# Reshaping a nanobody against an actinomycete thioesterase

A leucine in a loop of the target lies against two aromatic side chains of the starting nanobody, beside strands that mix polar and hydrophobic residues. The target is a thioesterase family protein from Actinomycetes, possibly a single domain of it, and the binder is a 125-residue VHH. Every structure and change in binding described here comes from computation, with nothing measured at the bench.

Target sequence: MRIIEEARHTFLGHPVTPHAPGGLLDLVPSHIQHLVRRQDIEYRDELWYQAEPFLVDVWVSAVGTTSFRLGSAIRTSADAEPAVTAEAVIVLVDLETGKPWPIPCEIGGQFTGSVIPQ

Starting nanobody: QVQLQESGGGLVQAGGSLRLSCAASGGTSSINVMGWFRQAPGKEREFVAASSWSSGNTYYADSVRGRFTISRDNAKNTVYLEMNSLKPEDTAVYYCAALQFSFDSSGSVKVNRFWGQGTQVTVSS

Backbone model:
Amino acid sequence: MRIIEEARHTFLGHPVTPHAPGGLLDLVPSHIQHLVRRQDIEYRDELWYQAEPFLVDVWVSAVGTTSFRLGSAIRTSADAEPAVTAEAVIVLVDLETGKPWPIPCEIGGQFTGSVIPQ
Amino acid sequence: QVQLQESGGGLVQAGGSLRLSCAASGGTSSINVMGWFRQAPGKEREFVAASSWSSGNTYYADSVRGRFTISRDNAKNTVYLEMNSLKPEDTAVYYCAALQFSFDSSGSVKVNRFWGQGTQVTVSS
Repeated sequence: MRIIEEARHTFLGHPVTPHAPGGLLDLVPSHIQHLVRRQDIEYRDELWYQAEPFLVDVWVSAVGTTSFRLGSAIRTSADAEPAVTAEAVIVLVDLETGKPWPIPCEIGGQFTGSVIPQ
Repeated sequence: QVQLQESGGGLVQAGGSLRLSCAASGGTSSINVMGWFRQAPGKEREFVAASSWSSGNTYYADSVRGRFTISRDNAKNTVYLEMNSLKPEDTAVYYCAALQFSFDSSGSVKVNRFWGQGTQVTVSS
């Protein structure tokens, strides 16, 4: 589902350029790579063309030891039930060690607050 | 089996530039990341830079960020390291690396690393 993938990329960000919008991954060291281990998508309704933009929400739903989960939802309007919902499991790998990266407690707390650093 | 061939090392004066290349062959469809590590005499091999094959994301060690740039040519299965503003501390054998990620039955990520032969970079003061 390309809409959810693009929203997830925006929410996570990646500090590859000085002018790129920031995201959740600004909170991790530069040598930590994220991977999508699993994505579950539920199509609750069909998405038809409409003039108004779809509303797409992304949030952190859980934080594990070396992983975290992102929830997402697509709505046709603020009052509508989600037409599509998804959950992704994101794992973190330390490229220096070649091993899963344990999320420090302070960073895990910032993930659940959904704070995007400036 | 994945095979990696580095080129582009050599001797350069401080402040100079070099470009390293690494071509991958054999089993390349299974590669997730290509990048560079380096090992100075008497030190452990350390991470320098990497590029994700699927996403194009780039990763840098703090010691090289802003001076080194990694890029790739997917058609040639080749990764490049442009090294600028070189310092004597950058002197090392530079190793190309290819990384494969897999997940075990518990969902933990496993990383298999493959190494090239290495190429010497020497930065004189």

Numbering is sequential along each chain and follows no antibody scheme. At the start, the binder's framework Phe47 and CDR2 Tyr59 both rest on that leucine, target Leu95, while framework Tyr60, Asp62 and Arg65 hydrogen-bond to target Ser30. CDR3 extends across target Leu35, Arg37, Val91, Val93, Gly98 and Pro100.

Each trial makes two replacements in the binder and is compared with the parent sequence, the best design so far. Because the replacements come in pairs, an outcome belongs to both together.

## Trial 1: valine in place of Leu99, glycine in place of Arg113

The calculation disfavors these two CDR3 replacements, and the parent sequence stays. Binder Leu99 only grazes target Leu95, and binder Arg113 skims the target loop from Leu95 to Gly98. The variant has no reliable pose, so its contacts are unknown. Shortening both side chains may leave this loop with too little support.

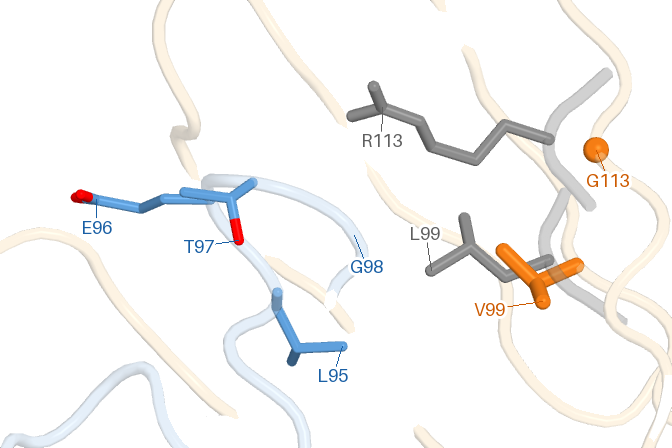
Valine in place of Leu99 and glycine in place of Arg113, overlaid on the parent pose near target Leu95 to Gly98, with old side chains gray, new ones orange and target residues blue. Here and below, any dashes link polar atoms that lie close in one sampled model; a bond that most other predictions lack is treated as absent in the text.

## Trial 2: threonine in place of Asn57, valine in place of Phe101

This pair is predicted to be harmful and is dropped. In the parent sequence, CDR2 Asn57 brushes target His14 and His34, and CDR3 Phe101 packs against target Gln33 and Leu35. The variant cannot be placed with confidence. Valine branches close to the backbone and may be too short to cover the strand as the ring does.

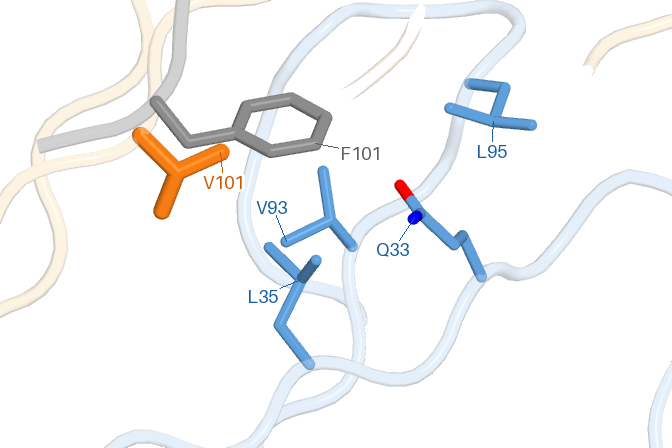
Valine in place of Phe101, with target Gln33, Leu35, Val93 and Leu95.

## Trial 3: glutamine in place of Ala50, tryptophan in place of Phe101

The variant underperforms in silico and is set aside. CDR2 Ala50 makes only glancing contact with target Leu95, and both new side chains are larger than the old ones. Crowding near that leucine or against target Gln33 and Leu35 is possible, but there is no dependable pose to confirm it.

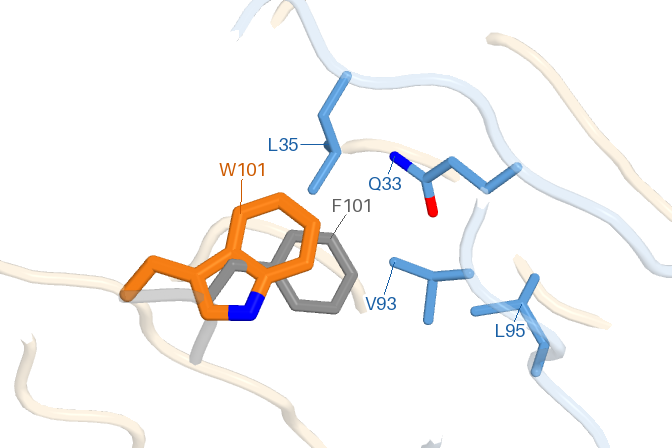
Tryptophan in place of Phe101, overlaid on the parent pose near target Gln33, Leu35, Val93 and Leu95.

## Trial 4: lysine in place of Phe103, serine in place of Gly107

These CDR3 replacements are predicted to destabilize the complex and are not kept. Binder Phe103 lies across target Leu35, Arg37 and Val91, and the backbone of binder Gly107 hydrogen-bonds to that arginine. The variant's position is uncertain. Lysine could bring positive charge too near the arginine, and serine could restrict a backbone that glycine leaves flexible.

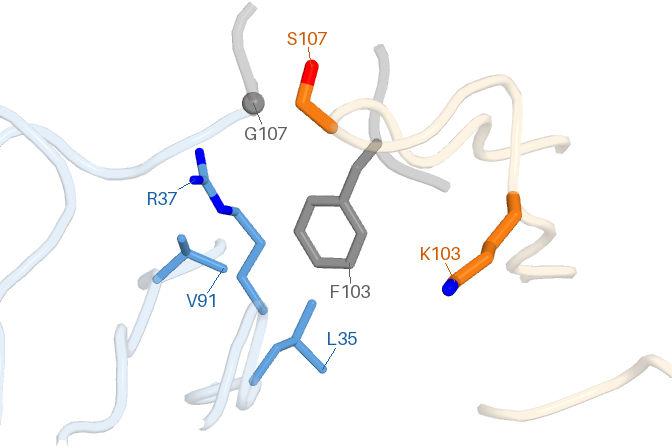
Lysine in place of Phe103 and serine in place of Gly107, overlaid on the parent pose near target Leu35, Arg37 and Val91.

## Trial 5: serine in place of Asn57, proline in place of Arg113

The parent sequence outperforms this variant in silico and remains. Binder Asn57 and Arg113 touch the target only lightly, and the variant yields no trustworthy pose, so contacts explain little. Proline lacks a backbone NH and restricts the chain, which might distort the end of CDR3.

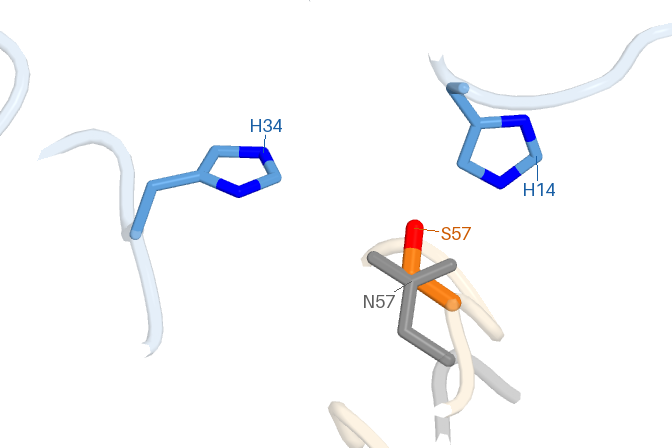
Serine in place of Asn57, with target His14 and His34.

## Trial 6: leucine in place of Phe103, tyrosine in place of Val111

This CDR3 pair is disfavored by the calculation and discarded. Binder Val111 sits against target Gly98, where the absence of a side chain allows a close approach that tyrosine may be too bulky for. Leucine also offers less surface than binder Phe103 to target Leu35, Arg37 and Val91. Without a credible pose, both ideas remain conjecture.

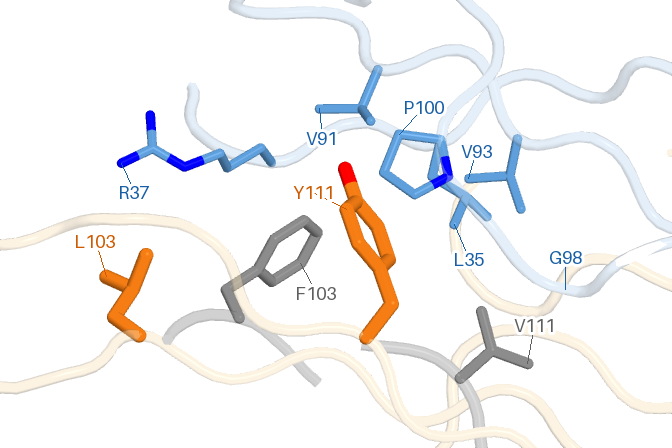
Leucine in place of Phe103 and tyrosine in place of Val111, with target Leu35, Arg37, Val91 and Gly98.

## Trial 7: tyrosine in place of Leu99, threonine in place of Val111

This CDR3 pair is predicted to be helpful, and the variant becomes the parent sequence. Where leucine only grazed target Leu95, binder Tyr99 packs against it and hydrogen-bonds to its backbone. Binder Thr111, similar in shape to valine, stays against target Gly98 and adds a hydrogen bond to that backbone too.

Elsewhere, binder Tyr59 gains a hydrogen bond to target Gln33 and binder Arg113 settles onto target Thr97, while binder Asp62 loses its bond to target Ser30. The two new hydroxyls probably suit this site because its exposed backbone offers them polar partners.

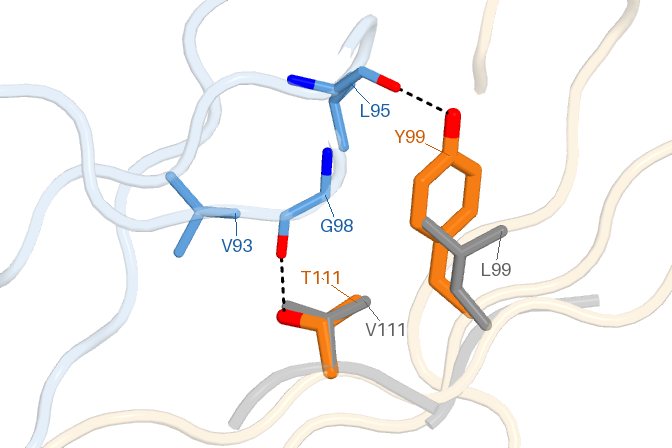
Tyrosine in place of Leu99 and threonine in place of Val111, with target Val93, Leu95 and Gly98.

## Trial 8: leucine in place of Phe101, leucine in place of Val109

The two CDR3 leucines are predicted to stabilize the complex, and both are carried forward. In the parent sequence, binder Phe101 covers target Gln33, Leu35 and Val93, whereas Leu101 keeps only Leu35. Binder Leu109 meets target Val93 and Pro100 as valine does, and its extra carbon may fill that hydrophobic patch better.

In CDR2, Ser54 gains a hydrogen bond to target Gln33 and Ser55 packs against it, while Tyr59 loses its bond there. Binder Arg113 trades a bond to the backbone of target Thr97 for one to that of Leu95. With so much shifting, neither leucine can take the credit alone.

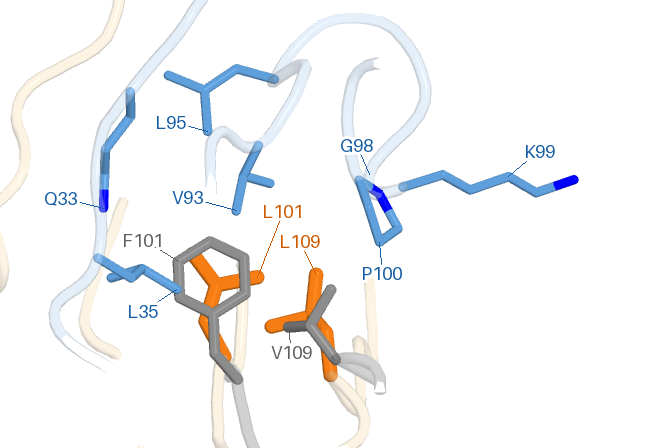
Leucine in place of both Phe101 and Val109, with target Gln33, Leu35, Val93 and Pro100.

## Trial 9: threonine in place of Ser52, histidine in place of Arg113

The calculation strongly disfavors this pair, leaving the parent sequence unchanged. CDR2 Ser52 hydrogen-bonds to target Gln33, but threonine hardly reaches it, and binder Ser54 and Ser55 lose their hold there too. Binder Arg113 bonds to the backbone of target Leu95 and Glu96, whereas the shorter histidine merely rests on target Gly98.

The binder's framework shifts as well, with Phe37 meeting target Leu95 and Phe47 exchanging target Glu96 for Ser30. Losing hydrogen bonds in two regions at once may explain the size of the drop.

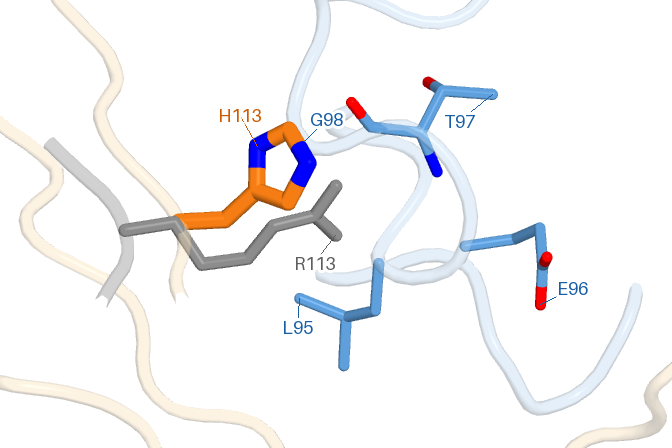
Histidine in place of Arg113, with target Leu95, Glu96, Thr97 and Gly98.

## Trial 10: tyrosine in place of Thr58, aspartate in place of Gly107

These replacements are predicted to be harmful and go no further. CDR2 Tyr58 only skims target Pro15 and Val16, just as threonine does. Binder Asp107 packs against target Arg37, which glycine only grazes in this parent sequence, but no salt bridge appears despite the opposite charges. Binder Ser55 leaves target Gln33 and binder Tyr59 leaves target Leu95, losses that may outweigh the new contact.

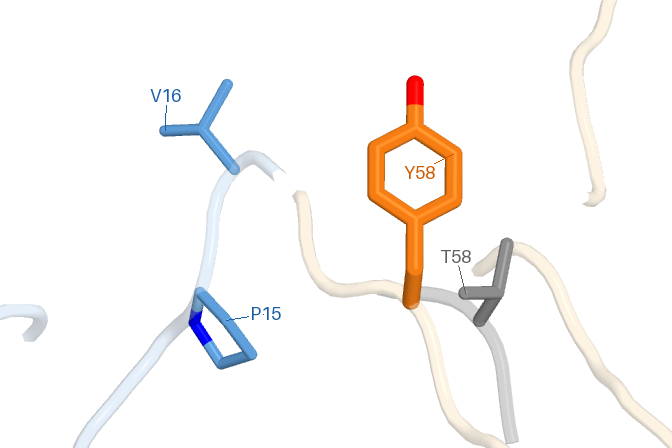
Tyrosine in place of Thr58, with target Pro15 and Val16.

## Trial 11: asparagine in place of Ser54, arginine in place of Gly107

The variant underperforms in silico, so the parent sequence stands. Binder Asn54 gives up the serine's hydrogen bond to target Gln33 and finds no stable partner. Binder Arg107 packs against target Arg37 but comes close to target Arg38, where repulsion is likely. Binder Asn57 gains a bond to target His9, while binder Ser55 and Tyr59 again lose their packing. Serine, aspartate and arginine at position 107 have all appeared in disfavored pairs, hinting that glycine's small size or flexibility matters beyond charge.

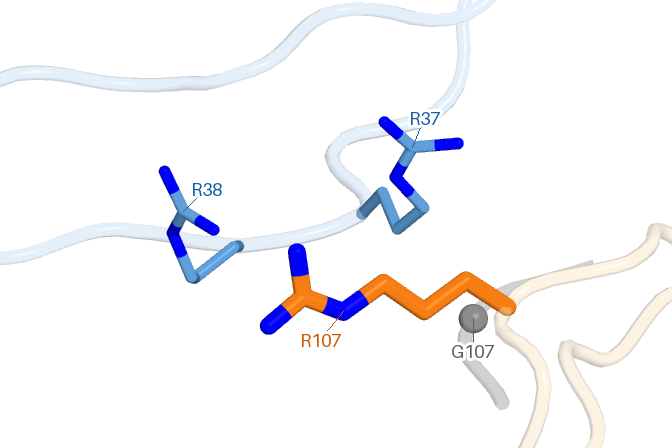
Arginine in place of Gly107, with target Arg37 and Arg38.

## Trial 12: threonine in place of Val33, phenylalanine in place of Leu101

This pair is favored by the calculation and forms the new parent sequence. CDR1 Val33 only brushes target Gln33 and Leu95, whereas threonine hydrogen-bonds to the glutamine. The restored binder Phe101 keeps target Leu35 and regains target Val93. Binder Arg113 recovers its bond to the backbone of target Thr97, although binder Ser54 and Ser55 release target Gln33.

The gain plausibly comes from a hydroxyl meeting an amide together with broader hydrophobic cover. It also suggests that Leu101 may have been merely tolerated in trial 8.

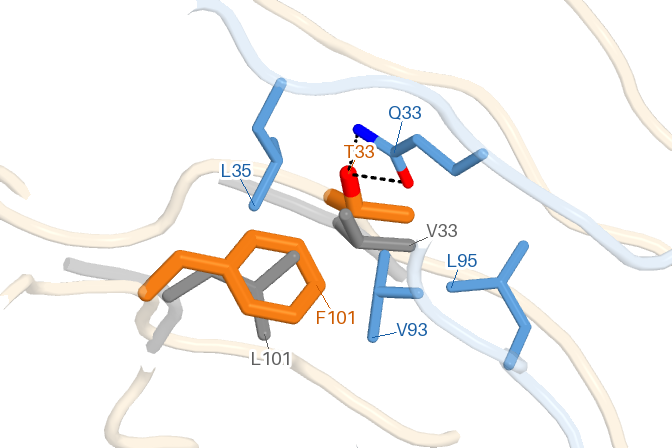
Threonine in place of Val33 and phenylalanine in place of Leu101, with target Gln33, Leu35, Val93 and Leu95.

## Trial 13: arginine in place of Ser54, proline in place of Gly56

These CDR2 replacements are predicted to be harmless but bring no gain, and the parent sequence is retained. Binder Ser54 now has no lasting contact with the target, and neither does arginine. Binder Gly56 grazes target Val16, while Pro56 makes a backbone hydrogen bond to target His14 that yields no evident benefit.

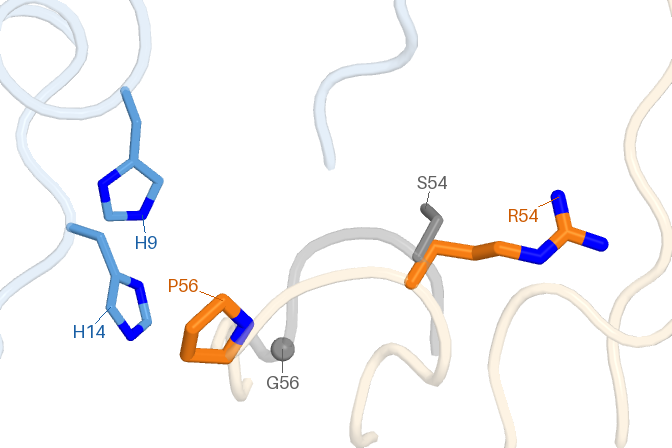
Arginine in place of Ser54 and proline in place of Gly56, with target His9 and His14.

## Trial 14: proline in place of Gly56, threonine in place of Ser102

The calculation is indifferent to this pair, which is not adopted. Binder Pro56 now rests on target His9, in a helix. At CDR3 position 102, neither serine nor threonine engages the target consistently, so the added methyl group probably has nothing to pack against.

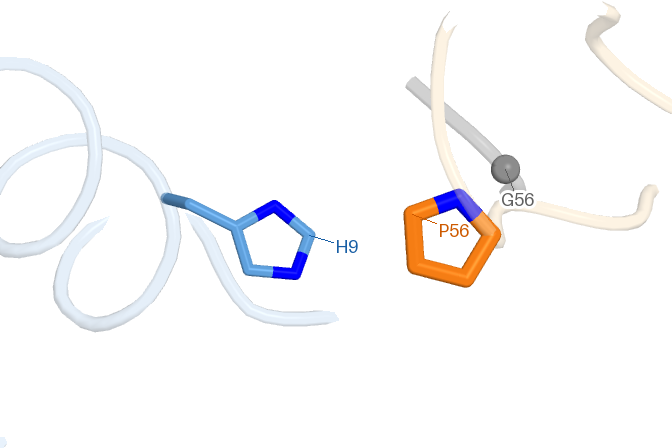
Proline in place of Gly56, with target His9.

## Trial 15: proline in place of Gly56, aspartate in place of Ser105

This variant performs about as well in silico as the parent sequence, which stays. CDR3 Asp105, like the serine, has no regular partner on the target. Binder Pro56 lies against target Val16 this time. Its changing partners suggest that this part of CDR2 sits loosely at the edge of the interface.

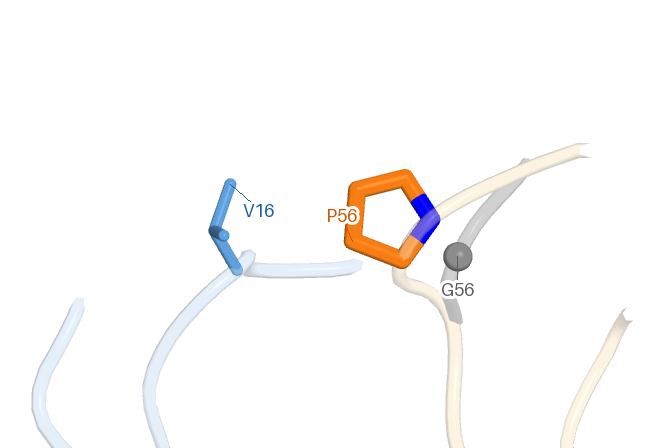
Proline in place of Gly56, with target Val16.

## Trial 16: arginine in place of Gly56, lysine in place of Phe103

The pair is predicted to destabilize the complex and is left behind. Binder Arg56 forms no persistent contact. Binder Lys103 loses the ring's packing on target Leu35 and Val91 and keeps only target Arg37, bringing two positive charges together. Lost hydrophobic cover and repulsion are the likely costs, and a new contact between binder Phe101 and target Gln33 does not appear to offset them.

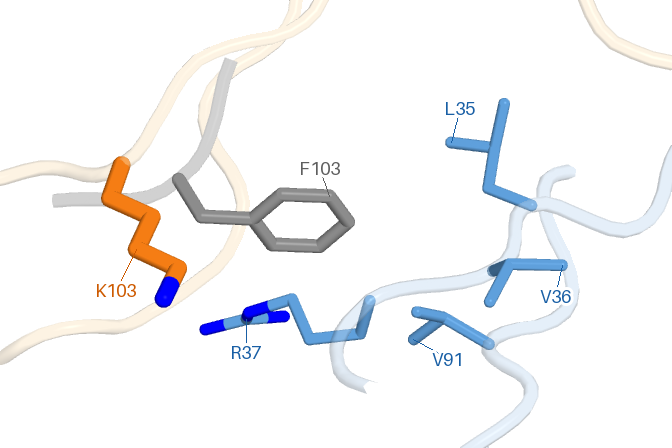
Lysine in place of Phe103, with target Leu35, Arg37 and Val91.

## Trial 17: phenylalanine in place of both Tyr99 and Thr111

These replacements are predicted to be very harmful, and the parent sequence is kept. Binder Phe99 still packs against target Leu95 and binder Phe111 against target Gly98, but both hydrogen bonds to the target backbone disappear with the hydroxyls. Binder Arg113 also loses its bond and packing with target Thr97. This mirrors trial 7 and suggests that hydrophobic contact alone serves this loop poorly, although the bulk of Phe111 may contribute.

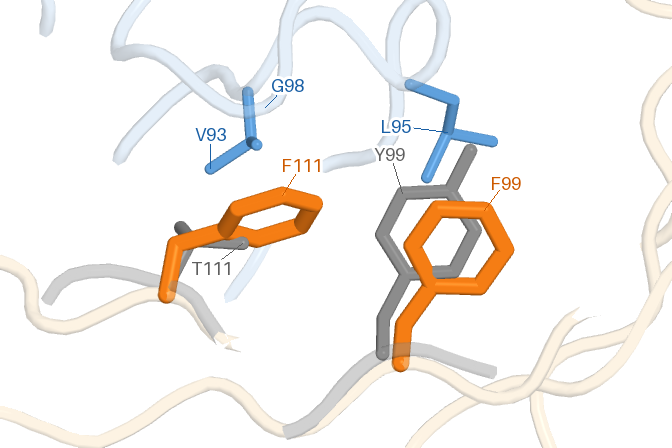
Phenylalanine in place of both Tyr99 and Thr111, with target Val93, Leu95 and Gly98.

## Trial 18: asparagine in place of Ser52, methionine in place of Phe103

The calculation disfavors this variant, and it is not taken up. Binder Asn52 preserves the hydrogen bond to target Gln33. Binder Met103 touches target Arg37 but lets go of Leu35 and Val91, making it the likelier cause. A flexible hydrophobic chain seems a poor substitute for a flat ring here.

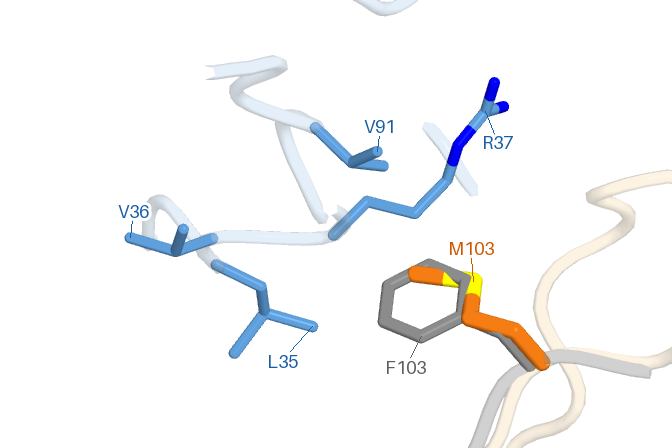
Methionine in place of Phe103, with target Leu35, Arg37 and Val91.

## The resulting design

The best design overall comes from trial 12. It has threonine in place of Val33, tyrosine in place of Leu99, leucine in place of Val109 and threonine in place of Val111, with Phe101 restored. It far outperforms the starting nanobody in silico, though its predicted interface is only moderately confident.

Final nanobody: QVQLQESGGGLVQAGGSLRLSCAASGGTSSINTMGWFRQAPGKEREFVAASSWSSGNTYYADSVRGRFTISRDNAKNTVYLEMNSLKPEDTAVYYCAAYQFSFDSSGSLKTNRFWGQGTQVTVSS

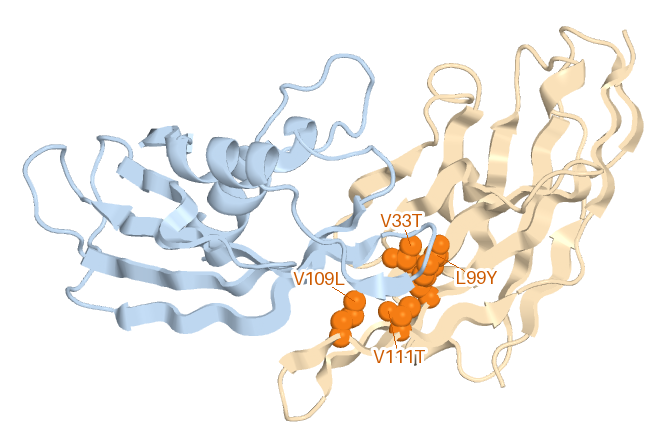
The whole final complex, with the target pale blue, the binder pale orange and side chains that differ from the start as orange spheres.

## What this target wants from a binder

Along target Leu95 to Gly98, the predictions favor side chains that both pack and hydrogen-bond to the backbone: binder Tyr99, Thr111 and the long Arg113. Binder Phe47 and Tyr59 add aromatic cover around target Leu95, and the backbone of binder Tyr60 holds target Ser30. Target Gln33 is best met by compact polar residues, here binder Asn32, Thr33 and Ser52.

Over target Leu35, Val91, Val93 and Pro100, the predictions favor hydrophobic groups: binder Phe103, Leu109 and Phe101, with leucine also workable at 101. Binder Gly107 is best left alone, with its backbone bonded to target Arg37.

They weigh against positive charge near target Arg37 and Arg38, giving up the ring at binder position 103, large aromatics at 111, shortening Arg113, and removing the hydroxyls at 99 and 111. Binder positions 56, 102 and 105 appear to offer little gain. All of these preferences are inferred from paired replacements and await experiment.